Mutating a minibinder against an XRE family transcriptional regulator

The target was an XRE family transcriptional regulator from Alphaproteobacteria.

Target sequence: MTPFGYKMRQLRADKNVTQQQQADFLGVSKAYISALENGARGKPSTVLVDQICVWLGLIWDDAEELKRLATLSHPKPTIDVRKHTPDAVMLANMMAQNIERLDDQDCRLLLTALEKRLR

Starting minibinder sequence: SASHAAVLAVLKDNAEKLEKSIELGKEYRKEIKKAKSQGDKEAVAAKYAKKIAEVMGQKISPEKMLKNFDRRFKETKELYDKVKALIAKLEAQ

In silico complex, binder last:
Amino acid sequence: MTPFGYKMRQLRADKNVTQQQQADFLGVSKAYISALENGARGKPSTVLVDQICVWLGLIWDDAEELKRLATLSHPKPTIDVRKHTPDAVMLANMMAQNIERLDDQDCRLLLTALEKRLR
Amino acid sequence: SASHAAVLAVLKDNAEKLEKSIELGKEYRKEIKKAKSQGDKEAVAAKYAKKIAEVMGQKISPEKMLKNFDRRFKETKELYDKVKALIAKLEAQ
């Protein structure tokens, strides 16, 4: 389940609406929404996320968070390291080779460290 | 259909909340212009973030409200117009 998908399920629950009602509003199938939430159909488009914000009445902090999580929900992110230092090249390759071997706690620690550096 | 009616009810509730939030945003803009110190500006932002949060049922950061208001306010008005247009379209069906 992608970060976008997890957030979408929370938002539907908060609004007491079903996935089918969301599908009807967006003019898509329920299966399509499920595939997006699980990452099987790529990251959500900006148009789709905007339509969801319209339907749910999301403003400011909540709209921005959903849009941010959508950009972090690409199932096959690409990192071009051709112009980077040896350490950056090694980091990207170690992540790509070993991501499936990291547990949730490992990922949380690495995310926290990365976010701290990017502040 | 029943799903159509449920979608319409959600949109109408959103439109009402957005309208109230836009009016609060107009009040915020007037008060923030009169604030003379950073502390006064922070107090105005906290006051209106709380009011808008209560209307919308969302958490609203006073700090981000102070930093990003003009862009956010424009986006809110655009959202409101889209919600109203959708309500009108669905009621015509």
């Amino acid at each position: 389940m992608t970060p976008f998908g997890y957030k979408m399920r929370q938002l539907r629950a908060d609004k007491n609406v079903t996935q089918q009602q969301q599908a009807d509003f967006l003019g898509v199938s329920k299966a399509y929404i499920s595939a997006l939430e699980n990452g099987a159909r790529g990251k959500p488009s900006t148009v789709l996320v905007d339509q969801i914000c319209v339907w749910l009445g999301l403003i400011w902090d909540d709209a921005e968070e959903l849009k941010r999580l959508a950009t972090l929900s690409h199932p096959k992110p690409t990192i071009d390291v051709r112009k980077h230092t040896p350490d950056a090249v090694m980091l990207a390759n170690m992540m790509a080779q070993n991501i499936e071997r990291l547990d949730d706690q490992d990922c949380r620690l690495l995310l926290t460290a990365l976010e701290k550096r990017l502040r | 259909s029943a799903s159509h009616a449920a979608v319409l009810a959600v949109l109408k509730d959103n439109a009402e909340k957005l309208e109230k939030s836009i009016e609060l945003g107009k009040e915020y803009r007037k008060e923030i212009k009169k604030a003379k110190s950073q502390g006064d500006k922070e107090a105005v932002a906290a006051k209106y973030a709380k009011k808008i949060a209560e209307v919308m049922g969302q958490k609203i950061s006073p700090e981000k409200m102070l930093k990003n208001f003009d862009r956010r306010f424009k986006e809110t008005k655009e959202l409101y117009d889209k919600v109203k247009a959708l309500i009108a379209k669905l009621e015509a069906q």

However plausible they may look, the structures and binding effects described here were all computed, not measured.

The first candidate gave the binder I60V, and the predicted result was essentially no change in binding. Position 60 sat in a binder loop, where isoleucine rested against the target's W60. Valine kept that contact despite being one carbon smaller, which suggested that a shorter hydrophobic side chain could serve the tryptophan about as well. The starting design remained the incumbent, the best so far and the basis for the next candidate.

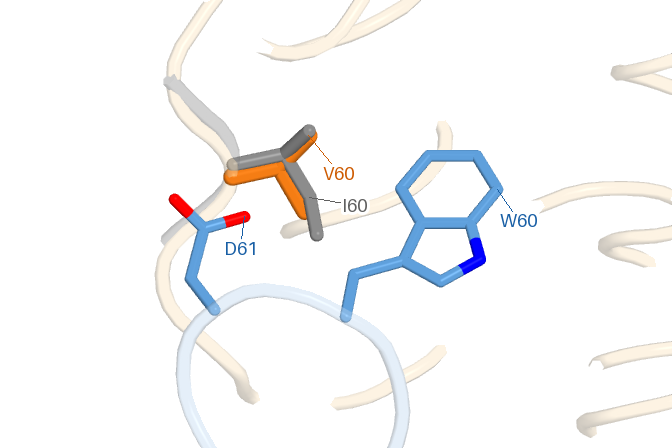
I60V beside target W60 and D61, with the old side chain in gray, the new one in orange and target residues in blue. The close-ups each come from a single predicted structure, whose polar contacts are dashed; only those that persist from model to model count as bonds in the text.

R72Q appeared, in the prediction, to impair binding. From the binder's third helix, R72 had lain against target W60, made a backbone hydrogen bond with it, and formed salt bridges with target D61 and E64. Glutamine still touched the tryptophan and hydrogen-bonded to E64, but the backbone bond and both salt bridges were gone. A neutral amide was probably a poor substitute for a positive charge beside these acids, even though binder K64 picked up a salt bridge to target E64. The arginine stayed.

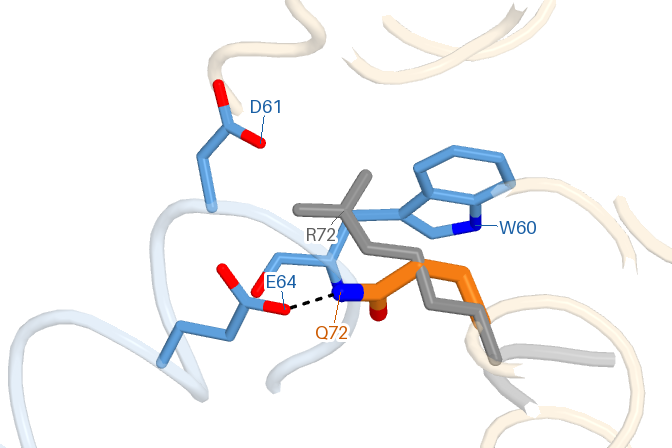
R72Q with target residues W60, D61 and E64.

With L79W, predicted affinity stayed about level with the incumbent's. The leucine, also on the third helix, had touched target V54 and G57. Tryptophan kept V54 and exchanged G57 for target C53 and A63. There seemed to be room for a large ring here, but the different footprint brought no clear advantage, and the mutation was not carried forward.

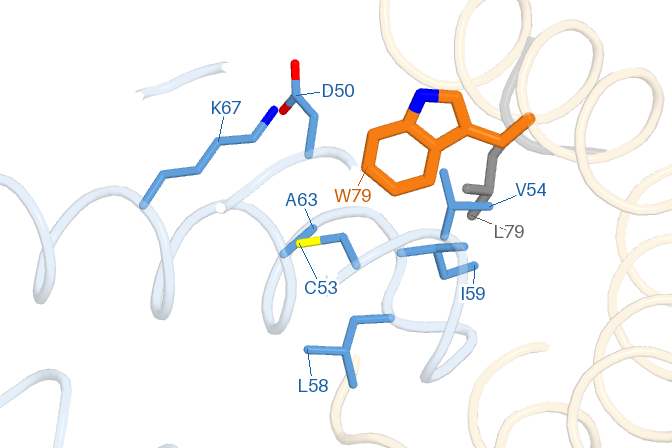
L79W among target residues including C53, V54 and A63.

The next change was Q58R, and the binder's modelled hold on the target became far looser. In the binder's loop, Q58 had hydrogen-bonded to the backbone of target I59 and leaned on target D62. An arginine might look like a natural partner for that aspartate, but the mutant complex could not be modelled reliably, so its contacts were unknown. One possibility was that the longer, charged side chain could not fit where glutamine met the backbone. The candidate was dropped.

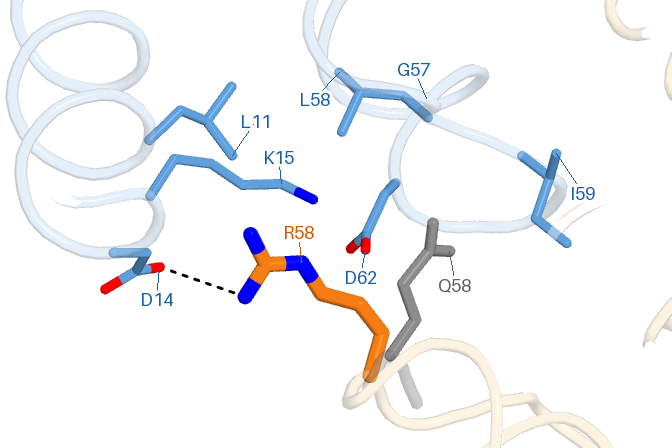
Q58R with nearby target residues, including G57, L58, I59 and D62.

When the binder took on I60N, the computed result was a loss of binding. Asparagine still lay against target W60, and binder Q58 even gained a hydrogen bond to the backbone of target G57. With no contact lost, the likely explanation was chemical: a polar amide is costlier to take out of water and press against a tryptophan than isoleucine or valine. The incumbent was unchanged.

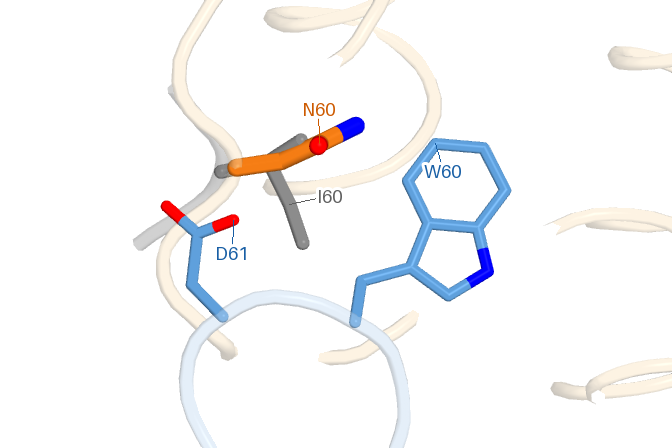
I60N next to target W60 and D61.

V10L appeared to improve binding in the model. On the binder's first helix, valine had only grazed target V17 and W55. Leucine reaches one carbon farther from the backbone, and it settled against W55. The gain plausibly came from turning a near miss into proper hydrophobic packing on an aromatic ring. This candidate became the incumbent, and V10L was carried forward.

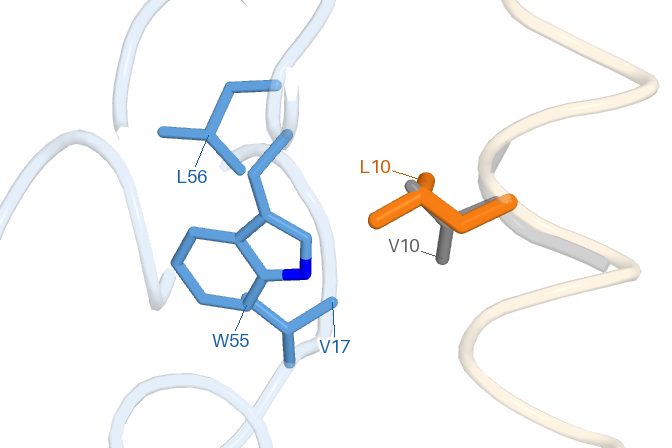
V10L with target residues V17, W55 and L56.

K64N roughly retained the new incumbent's predicted affinity. The lysine, near the start of the binder's third helix, had made only glancing contact with target D61. Asparagine touched target W60 and D61 and hydrogen-bonded to D61 and E64. The binder's loop also gained contacts, but binder I52 left target W60, binder Q58 stopped packing against target I59, and binder R71 lost its salt bridge to target E64. Gains and losses may have cancelled, and the mutation was not kept.

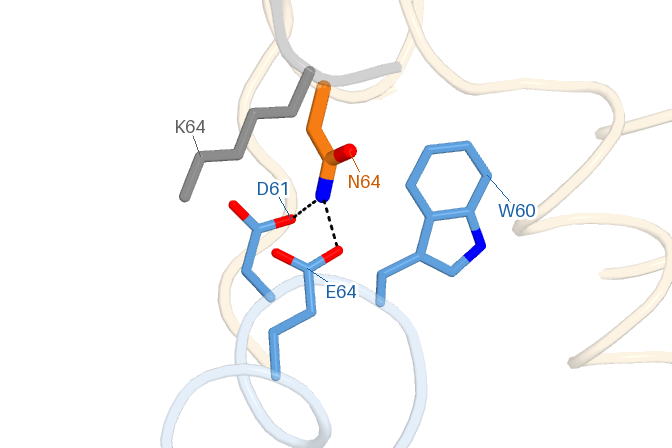
K64N alongside target W60, D61 and E64.

R72Q was then tried with V10L in place, and its predicted effect was a looser hold. As before, glutamine kept contact with target W60 and hydrogen-bonded to target E64, while giving up the backbone bond and the salt bridges. This time binder K64 paired with target D61. In neither background did a salt bridge from that lysine seem to make up for the arginine, so the V10L design stood.

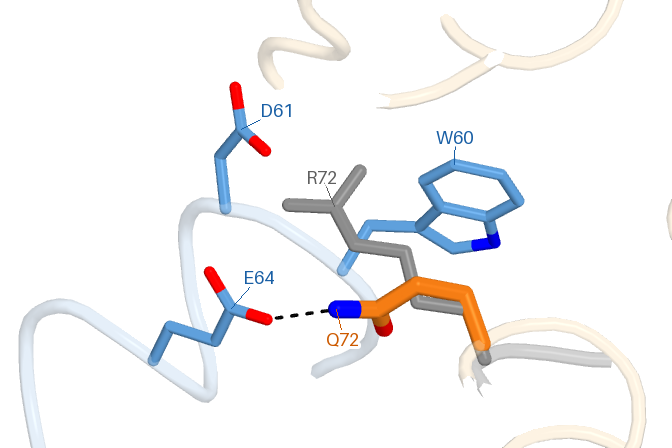
R72Q in the V10L background, with target W60, D61 and E64.

Giving the binder R72A resulted in a large loss of predicted binding. Alanine still touched target W60, but it lacked the backbone hydrogen bond and offered nothing to target D61 or E64. The variants suggested a simple order for this acidic patch: arginine with its salt bridges first, glutamine with a neutral hydrogen bond next, and a bare methyl group last. R72 was retained.

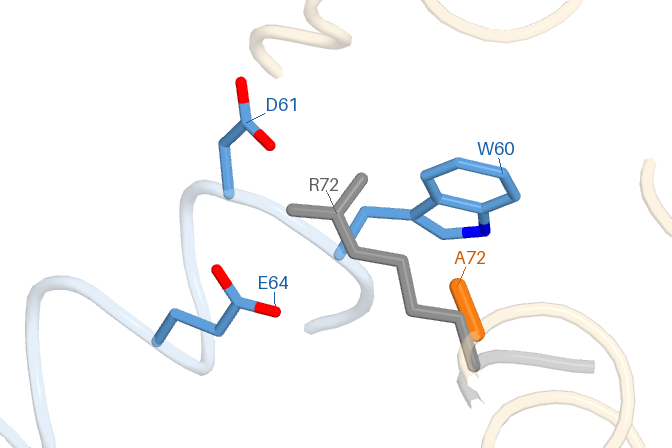
R72A near target residues W60, D61 and E64.

N14Q appeared to weaken the modelled binding. From the binder's first helix, N14 had hydrogen-bonded to the backbone of target W55 and sat against target G57. Glutamine touched target L56 and G57 but lost the hydrogen bond, and binder K82 lost contact with target V54. Both side chains end in the same amide, so the trouble was probably length, since a backbone partner has little freedom to move and meet a misplaced group. The candidate was set aside.

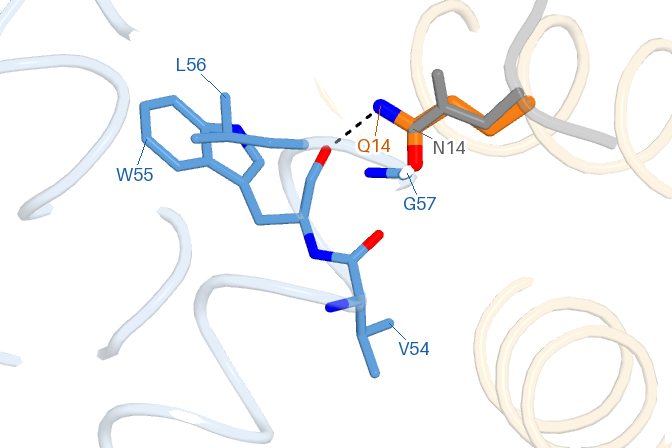
N14Q beside target V54, W55, L56 and G57.

With F73V, computed affinity fell below the incumbent's. Both phenylalanine and valine at this third-helix position only skimmed target W60, so direct contact did not explain the result. Elsewhere, the binder's loop contacts shifted, binder I52 came away from target W60, and binder R71 lost its salt bridge to target E64. The ring may have braced the binder's own fold, though this was uncertain, as K64N had lost the same contacts with no clear penalty. The phenylalanine stayed.

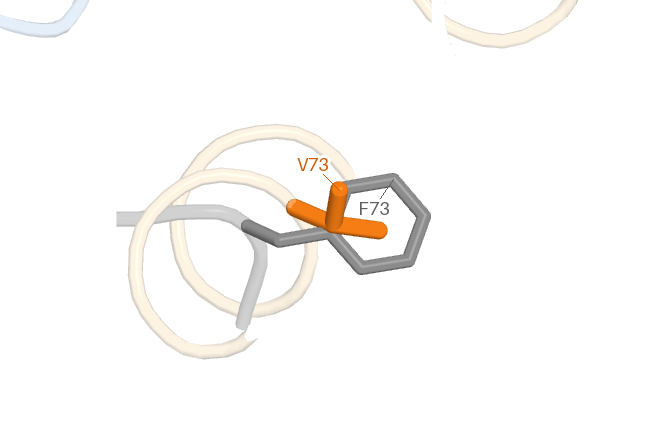
F73V on the binder, with no target residue near enough to be drawn.

The mutation L86F left the predicted hold neither clearly tighter nor looser. Toward the end of the binder's third helix, leucine had rested on target F25, and phenylalanine did the same, while binder V83 regained a contact with target V54 seen in the starting design. Bringing two aromatic rings together apparently offered little over the leucine, and the incumbent stood.

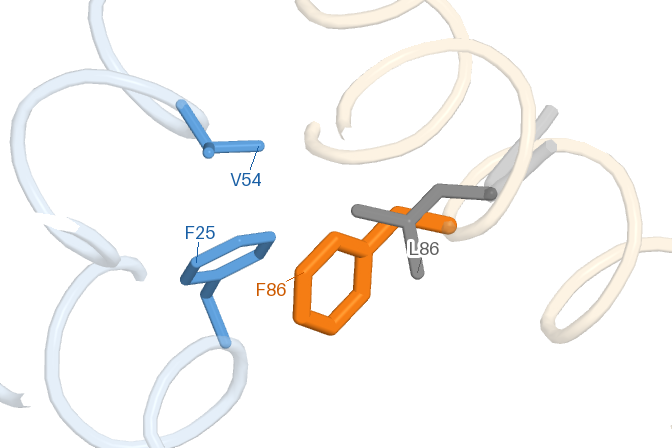
L86F with target residues F25 and V54.

Were the binder to carry I60F, the model indicated, binding would be about the same. Where isoleucine had touched target W60, the larger ring spread over target I59, W60 and D61. Binder T76 gained packing against target I59, and binder Q58 lost it. Taken with valine and asparagine, this suggested that hydrophobic character mattered more than size at this loop position. I60F was not adopted.

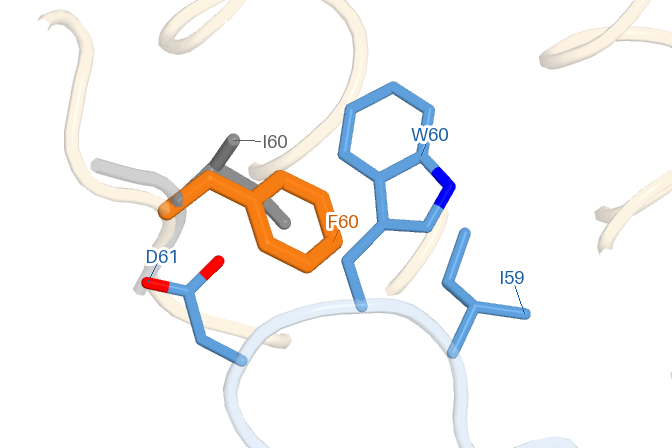
I60F next to target I59, W60 and D61.

Q58T appeared to impair predicted binding. The incumbent's glutamine had packed against target I59 and D62 and hydrogen-bonded to the I59 backbone, whereas the shorter threonine made only a hydrogen bond to D62. Binder T76 picked up contact with I59, but target W60 lost both its packing with binder I52 and its backbone hydrogen bond with binder R72. With a shorter and a longer replacement both faring worse, glutamine seemed to have the reach and chemistry this backbone needed, and it was kept.

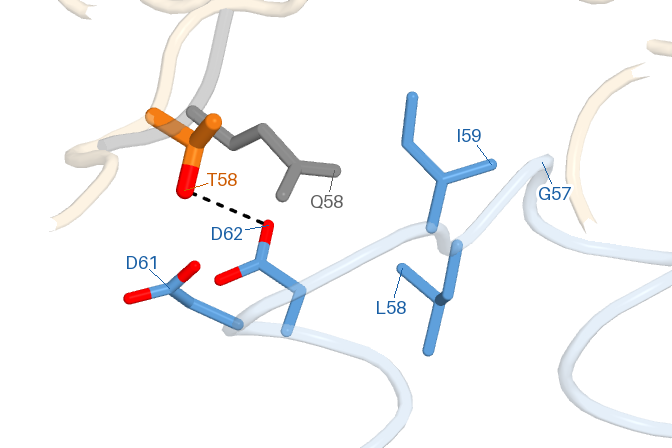
Q58T among target G57, L58, I59, D61 and D62.

Under K64T, expected affinity diminished relative to the incumbent. Threonine replaced the lysine's faint contact with target D61 with a hydrogen bond, and it also touched target W60. The binder's loop and I52 shifted much as they had with K64N. Unlike asparagine, however, threonine made no bond to target E64, and binder R72 lost its backbone hydrogen bond with target W60. Those differences may have been why one polar replacement was tolerated and the other was not. The lysine stayed.

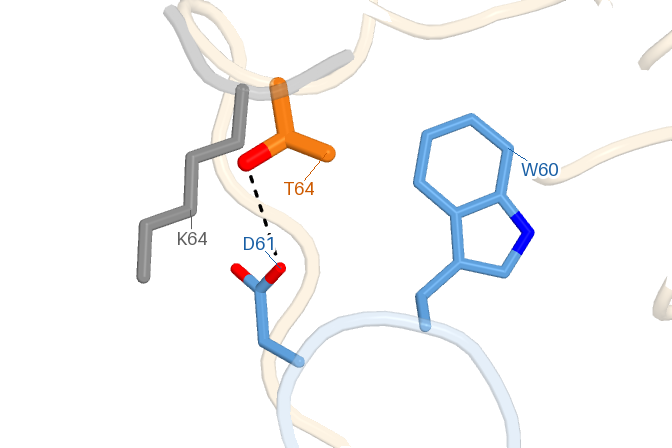
K64T with target residues W60 and D61.

I60V was tried again, now alongside V10L, and the modelled hold was about as tight as the incumbent's. Valine once more took over isoleucine's contact with target W60, and binder N14 added a hydrogen bond to the backbone of target V54. That extra bond brought no evident benefit, and the incumbent kept its isoleucine.

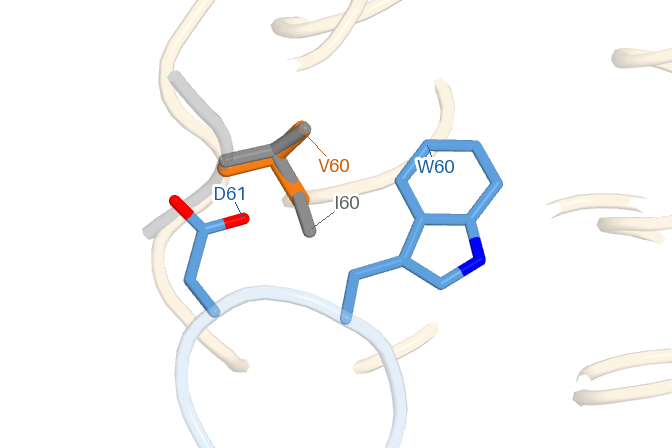
I60V in the V10L background, beside target W60 and D61.

When the binder took on L86A, the result was an improvement in predicted binding. Alanine still touched target F25, as leucine had, and the new contacts arose on the binder's first helix: V7 met target Q21, L11 met target V54, and N14 hydrogen-bonded to the V54 backbone. Less bulk at position 86 may have let that helix settle closer than leucine or phenylalanine allowed. The N14 bond alone was unlikely to be the reason, since it had also appeared with I60V. This candidate became the incumbent.

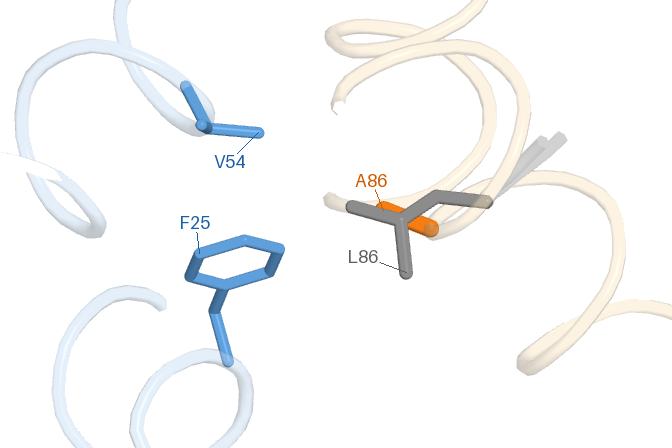
L86A near target F25 and V54.

The best design overall was V10L/L86A. Its predicted binding was far better than that of the starting design, and its interface was modelled with confidence.

Final minibinder sequence: SASHAAVLALLKDNAEKLEKSIELGKEYRKEIKKAKSQGDKEAVAAKYAKKIAEVMGQKISPEKMLKNFDRRFKETKELYDKVKAAIAKLEAQ

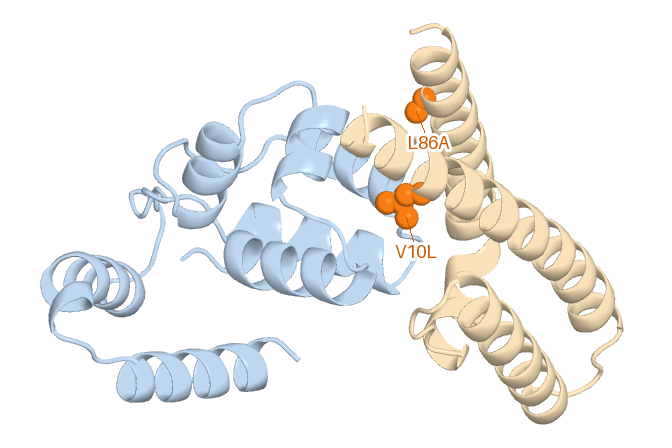
The whole final complex, with the target in pale blue, the binder in pale orange and the V10L/L86A side chains as orange spheres.

The predictions favored a binder that surrounded target W60 with hydrophobic side chains and met the neighboring acids with positive charge. Binder I52, I60, M65 and F69 lay against that tryptophan, and T76 hydrogen-bonded to it. Of these, only position 60 was varied, and it accepted smaller or larger hydrophobic residues but suffered with asparagine. Binder position 72 did best as arginine, bridging target D61 and E64, and position 73 did better as phenylalanine than valine despite scarcely meeting the target.

Along the target backbone from V54 to I59, the predictions favored amides of particular lengths: asparagine at binder position 14 and glutamine at 58. Around target W55 and F25, they favored a leucine at binder position 10, long enough to reach the tryptophan, and a small alanine at 86. The changes to avoid in the binder were removing the charge at 72, replacing either backbone-binding amide, making 60 polar, shrinking 73 and putting threonine at 64. Larger aromatic rings at 60, 79 and 86 were tolerated but brought no predicted gain.